Client: What surface of the target does this minibinder cover?

Consultant: A patch made mostly of loops, mixing hydrophobic and acidic side chains, on a G-D-S-L family lipolytic protein from Desulfovibrionaceae.

Client: Here is the target sequence: MGKITLAAFGDSLTEGYGLPAYSSFPAQLERKLLEEGYHIEIINFGISGDTSADGLIRLVDVIESKPDAVYVEFGANDCFQLMDPEQIKINITSMVESFQEAGIPVILLGFKPMNFTPQSYASAFNAIFQTVSKECSIPFYPNITDGTGENPEYYQPDGVHPNTEGVAIMVDKILPAMKNFLDNI

And the starting binder, 93 residues long: MSFEELKKLARKSFKELASLLRKFNDEQAKEALSIFELAIKEAEEENSKSAYENMIKLVIFQLYILERAYKDNPEKLKETQELLKKVIEEFRS

Modelled complex:
Amino acid sequence: MGKITLAAFGDSLTEGYGLPAYSSFPAQLERKLLEEGYHIEIINFGISGDTSADGLIRLVDVIESKPDAVYVEFGANDCFQLMDPEQIKINITSMVESFQEAGIPVILLGFKPMNFTPQSYASAFNAIFQTVSKECSIPFYPNITDGTGENPEYYQPDGVHPNTEGVAIMVDKILPAMKNFLDNI
Amino acid sequence: MSFEELKKLARKSFKELASLLRKFNDEQAKEALSIFELAIKEAEEENSKSAYENMIKLVIFQLYILERAYKDNPEKLKETQELLKKVIEEFRS
Repeated sequence: MGKITLAAFGDSLTEGYGLPAYSSFPAQLERKLLEEGYHIEIINFGISGDTSADGLIRLVDVIESKPDAVYVEFGANDCFQLMDPEQIKINITSMVESFQEAGIPVILLGFKPMNFTPQSYASAFNAIFQTVSKECSIPFYPNITDGTGENPEYYQPDGVHPNTEGVAIMVDKILPAMKNFLDNI
Repeated sequence: MSFEELKKLARKSFKELASLLRKFNDEQAKEALSIFELAIKEAEEENSKSAYENMIKLVIFQLYILERAYKDNPEKLKETQELLKKVIEEFRS
């Protein structure tokens, strides 16, 4: 099988805010997949601060790069701005459908609100990613920050962005789902 | 940091952010203030060490949002970045 190009499409959790490029989630994921015998390149399309609406505006740039597959990782910034969960779902669905129309397989990487998110909002937000996965018939992973447990040792001094070690845990947690996705594209 | 120290820092950081938002008084600042007031009310009702830690993290997150929003406004950007740096330094110490 030839080289797979995976587009990493997301926000600061994809871009690797505050980290050297080689420590970003896409860079660490790429190295782990190479160690597991995949012939892969991951292109980082993360932009720190982006909401799902911002992603929708620029998704054409990702499609035009002609990747073999894409992951979609938005929602954190939407959540912290208390954007309407129905509108977030619509935006993410539109991105996924646009990639599918272009013939690009999609895996969705979700986000679980951090503990400082108002509970009156968090319940409505939590269902978005599973709903999109079901409606669009795509795989998903529920929470990109899985395994960090909001543990300060896995976060930068701001307490909100993962450090290099936190990203390593995130990659280890997501790796089985990513391998299954890549094996079936 | 002790409970009382976190509580004092959280309240100080909230007061500083709220003051900045009221000074800016644009649509971005008004939106941020309404989000922040809801989250702060829930944190003060809980009144725990983790709740005050979360207040400080929320202040930091809102300052990141403002930093991006004001990237083309040098005066607001500068004030936002100064407060962001101050809050992070106080939180990590």

Consultant: All structures and effects here come from comparing computed models, not from measurement. Each mutant is made from the incumbent, the best design so far, and ranked against it.

Client: Take K57R with R68K. In binder helix 3, Lys57 rests on target Gly159 and Val160. Binder Arg68 forms salt bridges to Asp50 and Asp54 and hydrogen bonds to the Ser48 and Gly49 backbone.

Consultant: The rank is essentially unchanged. Arg57 gains a hydrogen bond to the target's Gly159 backbone, while Lys68 keeps the salt bridges but loses Ser48. These changes may offset each other.

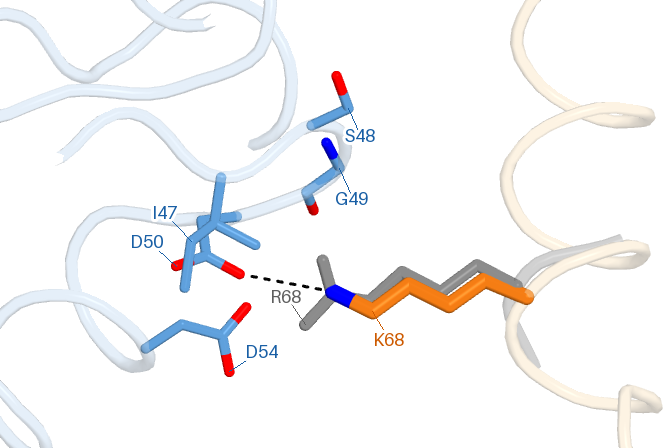
R68K beside target Ser48, Gly49, Asp50 and Asp54, with the old side chain gray, the new orange and the target blue. These views use one predicted model apiece and draw its polar contacts as dashes; a bond that most other predictions lack is treated as absent in the text.

Client: What about R68L, at those salt bridges, with F91M? Phe91, in helix 4, lies against target Asp158.

Consultant: The predicted effect is strongly negative, and the binder cannot be placed reliably. Losing the positive charge is a plausible cause, though F91M may contribute.

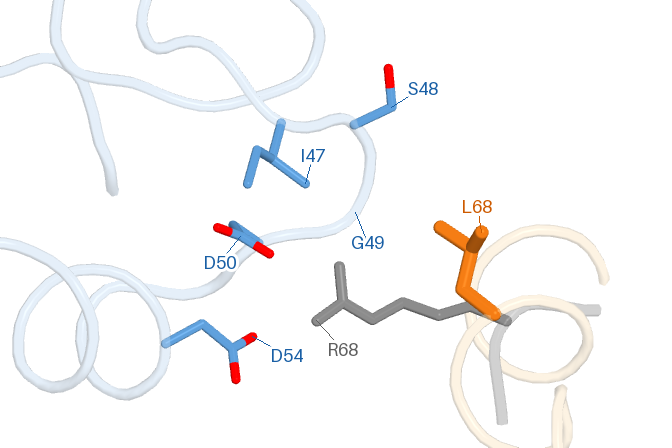
R68L near target Asp50 and Asp54.

Client: And E31K with K57R? Glu31, in helix 2, has no stable target contact, and Lys57 meets target Gly159 and Val160.

Consultant: This mutant ranks higher and becomes the incumbent. Lys31 grazes target Gln81, and Arg57 hydrogen-bonds to the Gly159 backbone, though binder Phe91 leaves Asp158. Neither substitution can be credited alone.

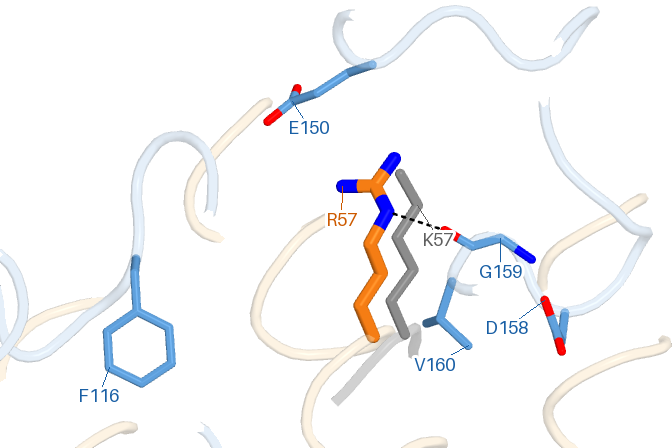
K57R near target Gly159 and Val160.

Client: F61Y? Phe61, in helix 3, sits against target Phe80 and Val160.

Consultant: The predicted effect is neutral, so Phe61 stays. Tyrosine touches the same residues, and its hydroxyl apparently adds nothing.

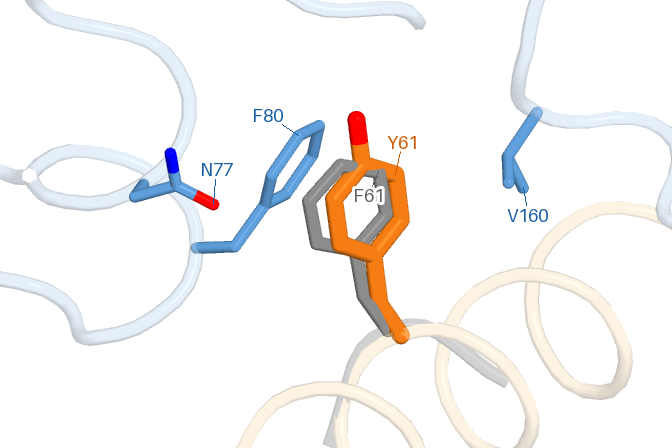
F61Y among target Asn77, Phe80 and Val160.

Client: I60A shortens the neighboring isoleucine, which covers target Asp158 and Val160. What happens?

Consultant: It ranks far lower, with no dependable binding arrangement. Alanine's methyl group is probably too small to fill the space against this loop.

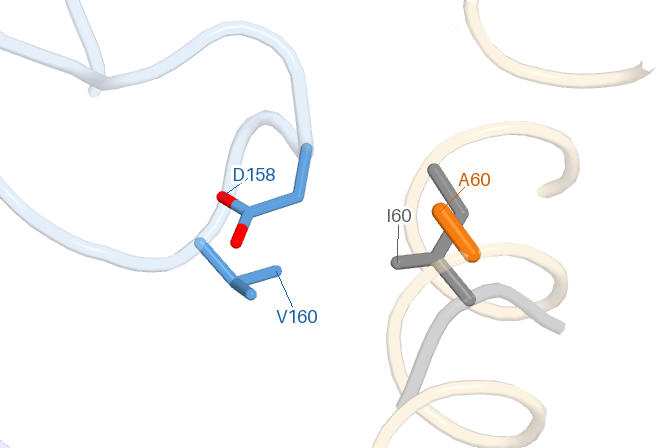
I60A beside target Asp158 and Val160.

Client: How does E42I fare? Glu42, in helix 2, leans on target Thr117 and Pro118.

Consultant: The predicted effect is positive, and Ile42 is carried forward. It keeps those partners, while binder Asn54 gains contact with Met114 and Phe91 regains Asp158. A hydrophobic side chain likely suits the proline ring and threonine methyl better than a charged one.

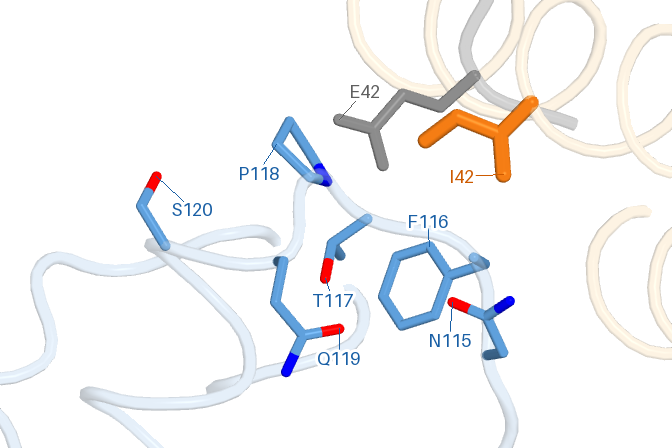
E42I against the target loop containing Thr117 and Pro118.

Client: Consider N54H with R57T. In helix 3, Asn54 touches target Met114, and Arg57 bonds to the Gly159 backbone.

Consultant: The pair ranks much lower. His54 reaches target Asn115 and Phe116 and hydrogen-bonds to Glu150. Thr57 meets Met114, Gly159 and Val160 but lacks the backbone bond. That loss may matter, or histidine may fit poorly despite its new contacts.

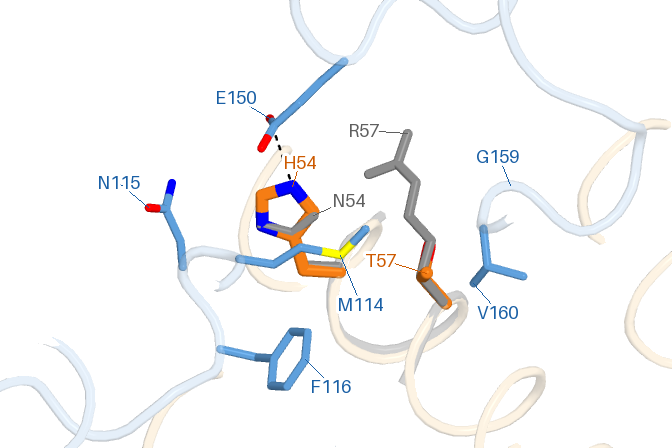
N54H and R57T near target Met114, Glu150 and Gly159.

Client: Y64K? Tyr64, in helix 3, nestles among target Tyr17, Asp158 and His161, hydrogen-bonding to the aspartate.

Consultant: A large negative effect is predicted, and the binder's placement becomes uncertain. Lysine could in principle pair with aspartate, but presumably cannot replace the ring's broad surface.

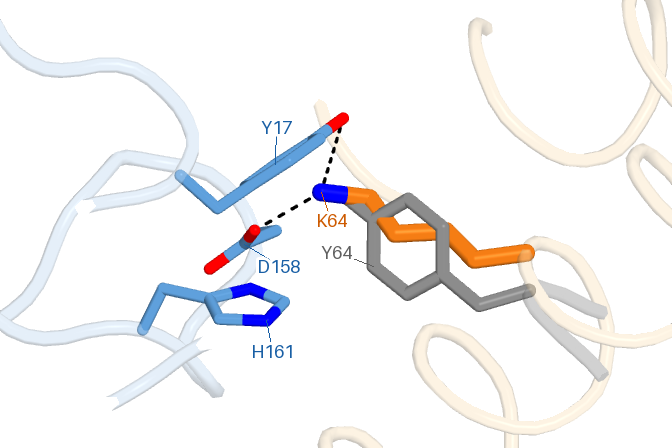
Y64K among target Tyr17, Asp158 and His161.

Client: What of R92I? Arg92, in helix 4, lies on target Pro157.

Consultant: It ranks lower. Isoleucine still touches Pro157, and binder Lys31 and Phe61 gain packing on target Gln81 and Met114 respectively, so the contacts do not explain the drop.

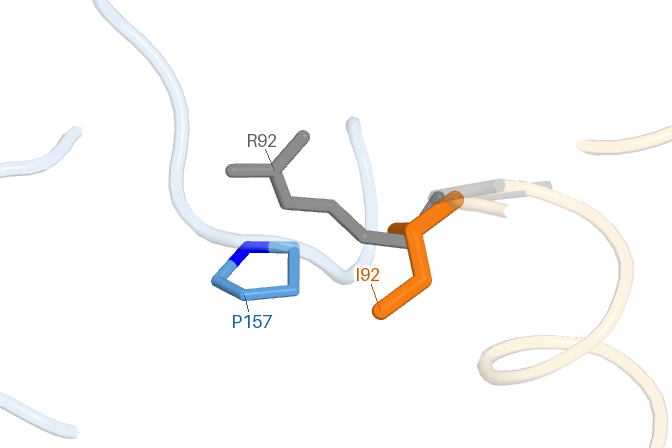
R92I beside target Pro157.

Client: And R92S, replacing the same arginine on that proline?

Consultant: This one ranks higher and takes over as incumbent. Serine keeps the Pro157 contact, and binder Lys31 settles against target Gln81. That also happens with isoleucine, so serine's small size and polarity seem the likelier explanation.

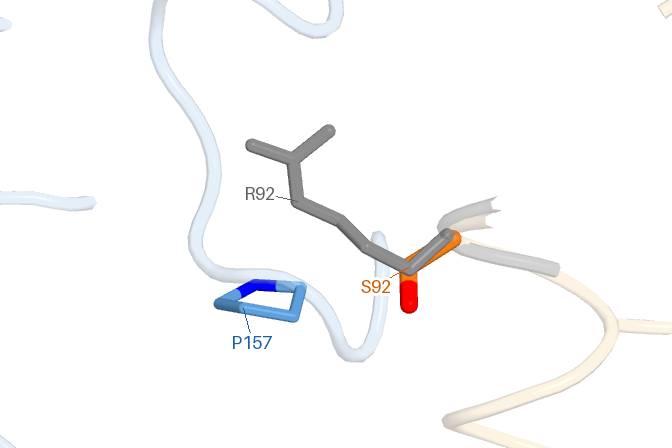
R92S beside target Pro157.

Client: R57K with R68A changes the arginines that bond to target Gly159 and bridge to target Asp50 and Asp54. How does it compare?

Consultant: The predicted effect is negative. Lys57 keeps its packing without the backbone bond, and Ala68 makes no lasting contact. Either loss could be responsible.

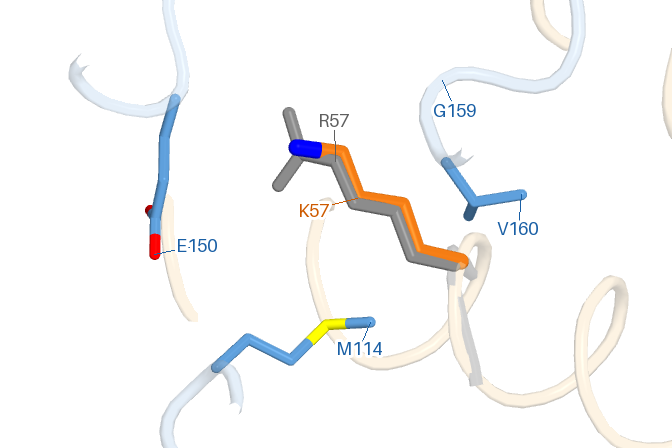
R57K near target Met114, Gly159 and Val160.

Client: Suppose R68K, at that acidic patch, comes with Q81E. The binder's own Gln81, in helix 4, has no consistent target contact.

Consultant: The mutant ranks about level, and the incumbent stands. Glu81 also finds no partner. Lys68 loses the bond to target Ser48 but retains the salt bridges, suggesting that charge is the main requirement there.

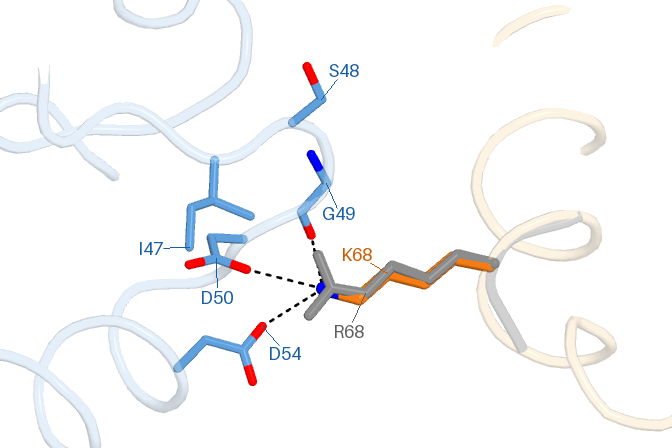
R68K near target Ser48, Asp50 and Asp54.

Client: What does N54A do to the binder, where asparagine touches target Met114?

Consultant: It ranks lower. Ala54 contacts target Asn115 instead, and binder Lys31 and Ile65 lose their packing on target Gln81 and Phe80. The shorter side chain may let the binder shift.

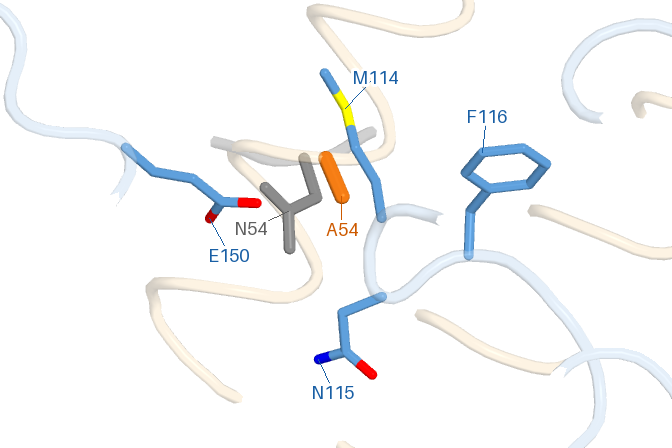
N54A near target Met114 and Asn115.

Client: And N54L, facing the same methionine?

Consultant: Here too the predicted effect is negative. Leucine keeps Met114, but binder Arg57 loses Val160 and Ile65 loses Phe80. Asparagine's combination of size and polarity seems to fit better than either nonpolar replacement.

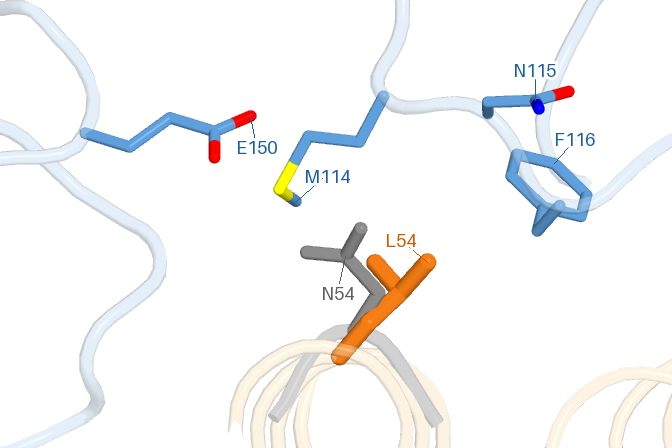
N54L near target Met114 and Phe116.

Client: How about I60R with Y64F? Ile60 covers target Asp158 and Val160. Tyr64 touches those, plus Tyr17 and His161, and hydrogen-bonds to Asp158.

Consultant: This mutant ranks far lower, and no trustworthy complex emerges. Arginine may crowd the loop, and phenylalanine lacks the bonding hydroxyl, but their effects cannot be separated.

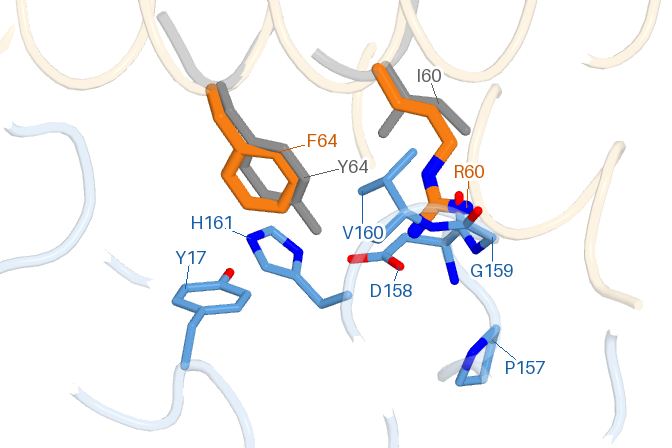
I60R and Y64F laid onto the incumbent's pose, near target Tyr17, Asp158, Val160 and His161.

Client: E46H with F91N? Glu46, in helix 2, hydrogen-bonds to target Asn115, and Phe91 rests on Asp158.

Consultant: The predicted effect is sharply negative. His46 only brushes Asn115, Asn91 scarcely reaches Pro157, and binder Leu58 and Ile65 come off target Phe80. Either substitution might loosen the wider interface.

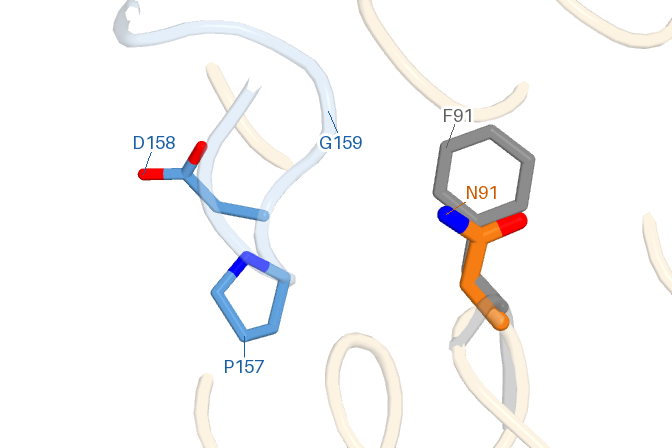
F91N beside target Pro157, Asp158 and Gly159.

Client: What follows from S92Y, where serine touches target Pro157?

Consultant: It ranks much lower. Tyrosine hydrogen-bonds to the backbone of target Gln156, Pro157 and Gly159, yet binder Phe91 loses Asp158 and Ile65 loses Phe80. The bulky ring probably makes its contacts at the expense of existing packing.

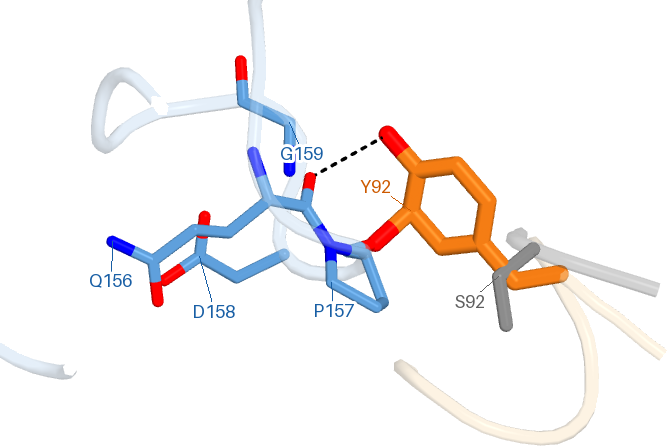
S92Y along target Gln156, Pro157, Asp158 and Gly159.

Client: And F61I? Phe61 now contacts target Phe80, Met114 and Val160.

Consultant: The predicted effect is positive, making this the incumbent. Ile61 keeps Phe80 and Val160 and gives up Met114. Since tyrosine makes no difference here, a compact branched side chain may fit better than either ring.

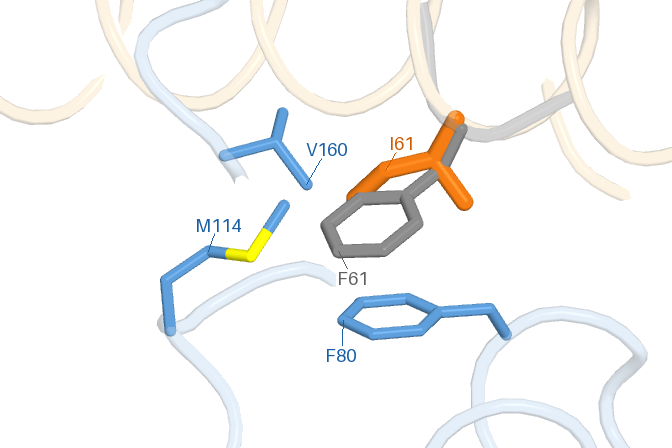
F61I among target Phe80, Met114 and Val160.

Client: Which design ranks highest overall?

Consultant: The one carrying E31K, E42I, K57R, F61I and R92S. It ranks far higher than the start, and its interface is predicted with confidence: MSFEELKKLARKSFKELASLLRKFNDEQAKKALSIFELAIKIAEEENSKSAYENMIRLVIIQLYILERAYKDNPEKLKETQELLKKVIEEFSS

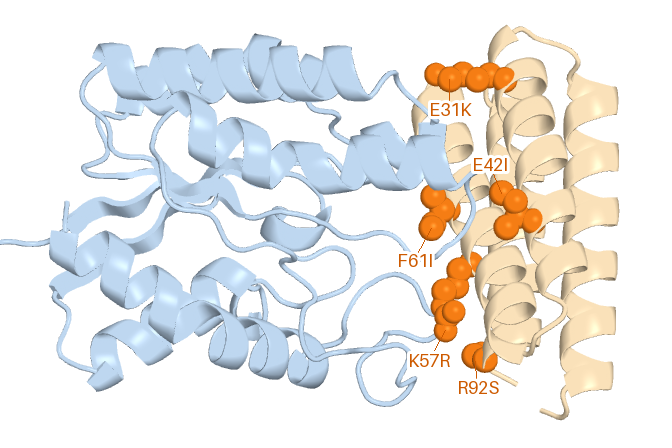
The final complex, with the target pale blue, the binder pale orange and side chains that differ from the start as orange spheres.

Client: So what does this target want from a binder?

Consultant: The predictions favor an interface centered on binder helix 3. Position 68 calls for arginine or lysine facing target Asp50 and Asp54. Binder Ile60 and Tyr64 cover the loop around Asp158, with Arg57 bonding to its backbone. Isoleucine is preferred at 61, against target Phe80 and Val160, and asparagine at 54, beside Met114.

On the flanking helices, they favor hydrophobic Ile42 against target Thr117 and Pro118, and small, polar Ser92 by Pro157. Binder Glu46 and Phe91 look worth keeping, although the evidence comes only from paired substitutions.

They disfavor shrinking binder position 60, replacing Tyr64, making 54 nonpolar, putting a bulky hydrophobic or aromatic residue at 92, and probably removing the charge at 68. Extra hydrogen bonds do not ensure stronger predicted binding, especially when existing packing is lost.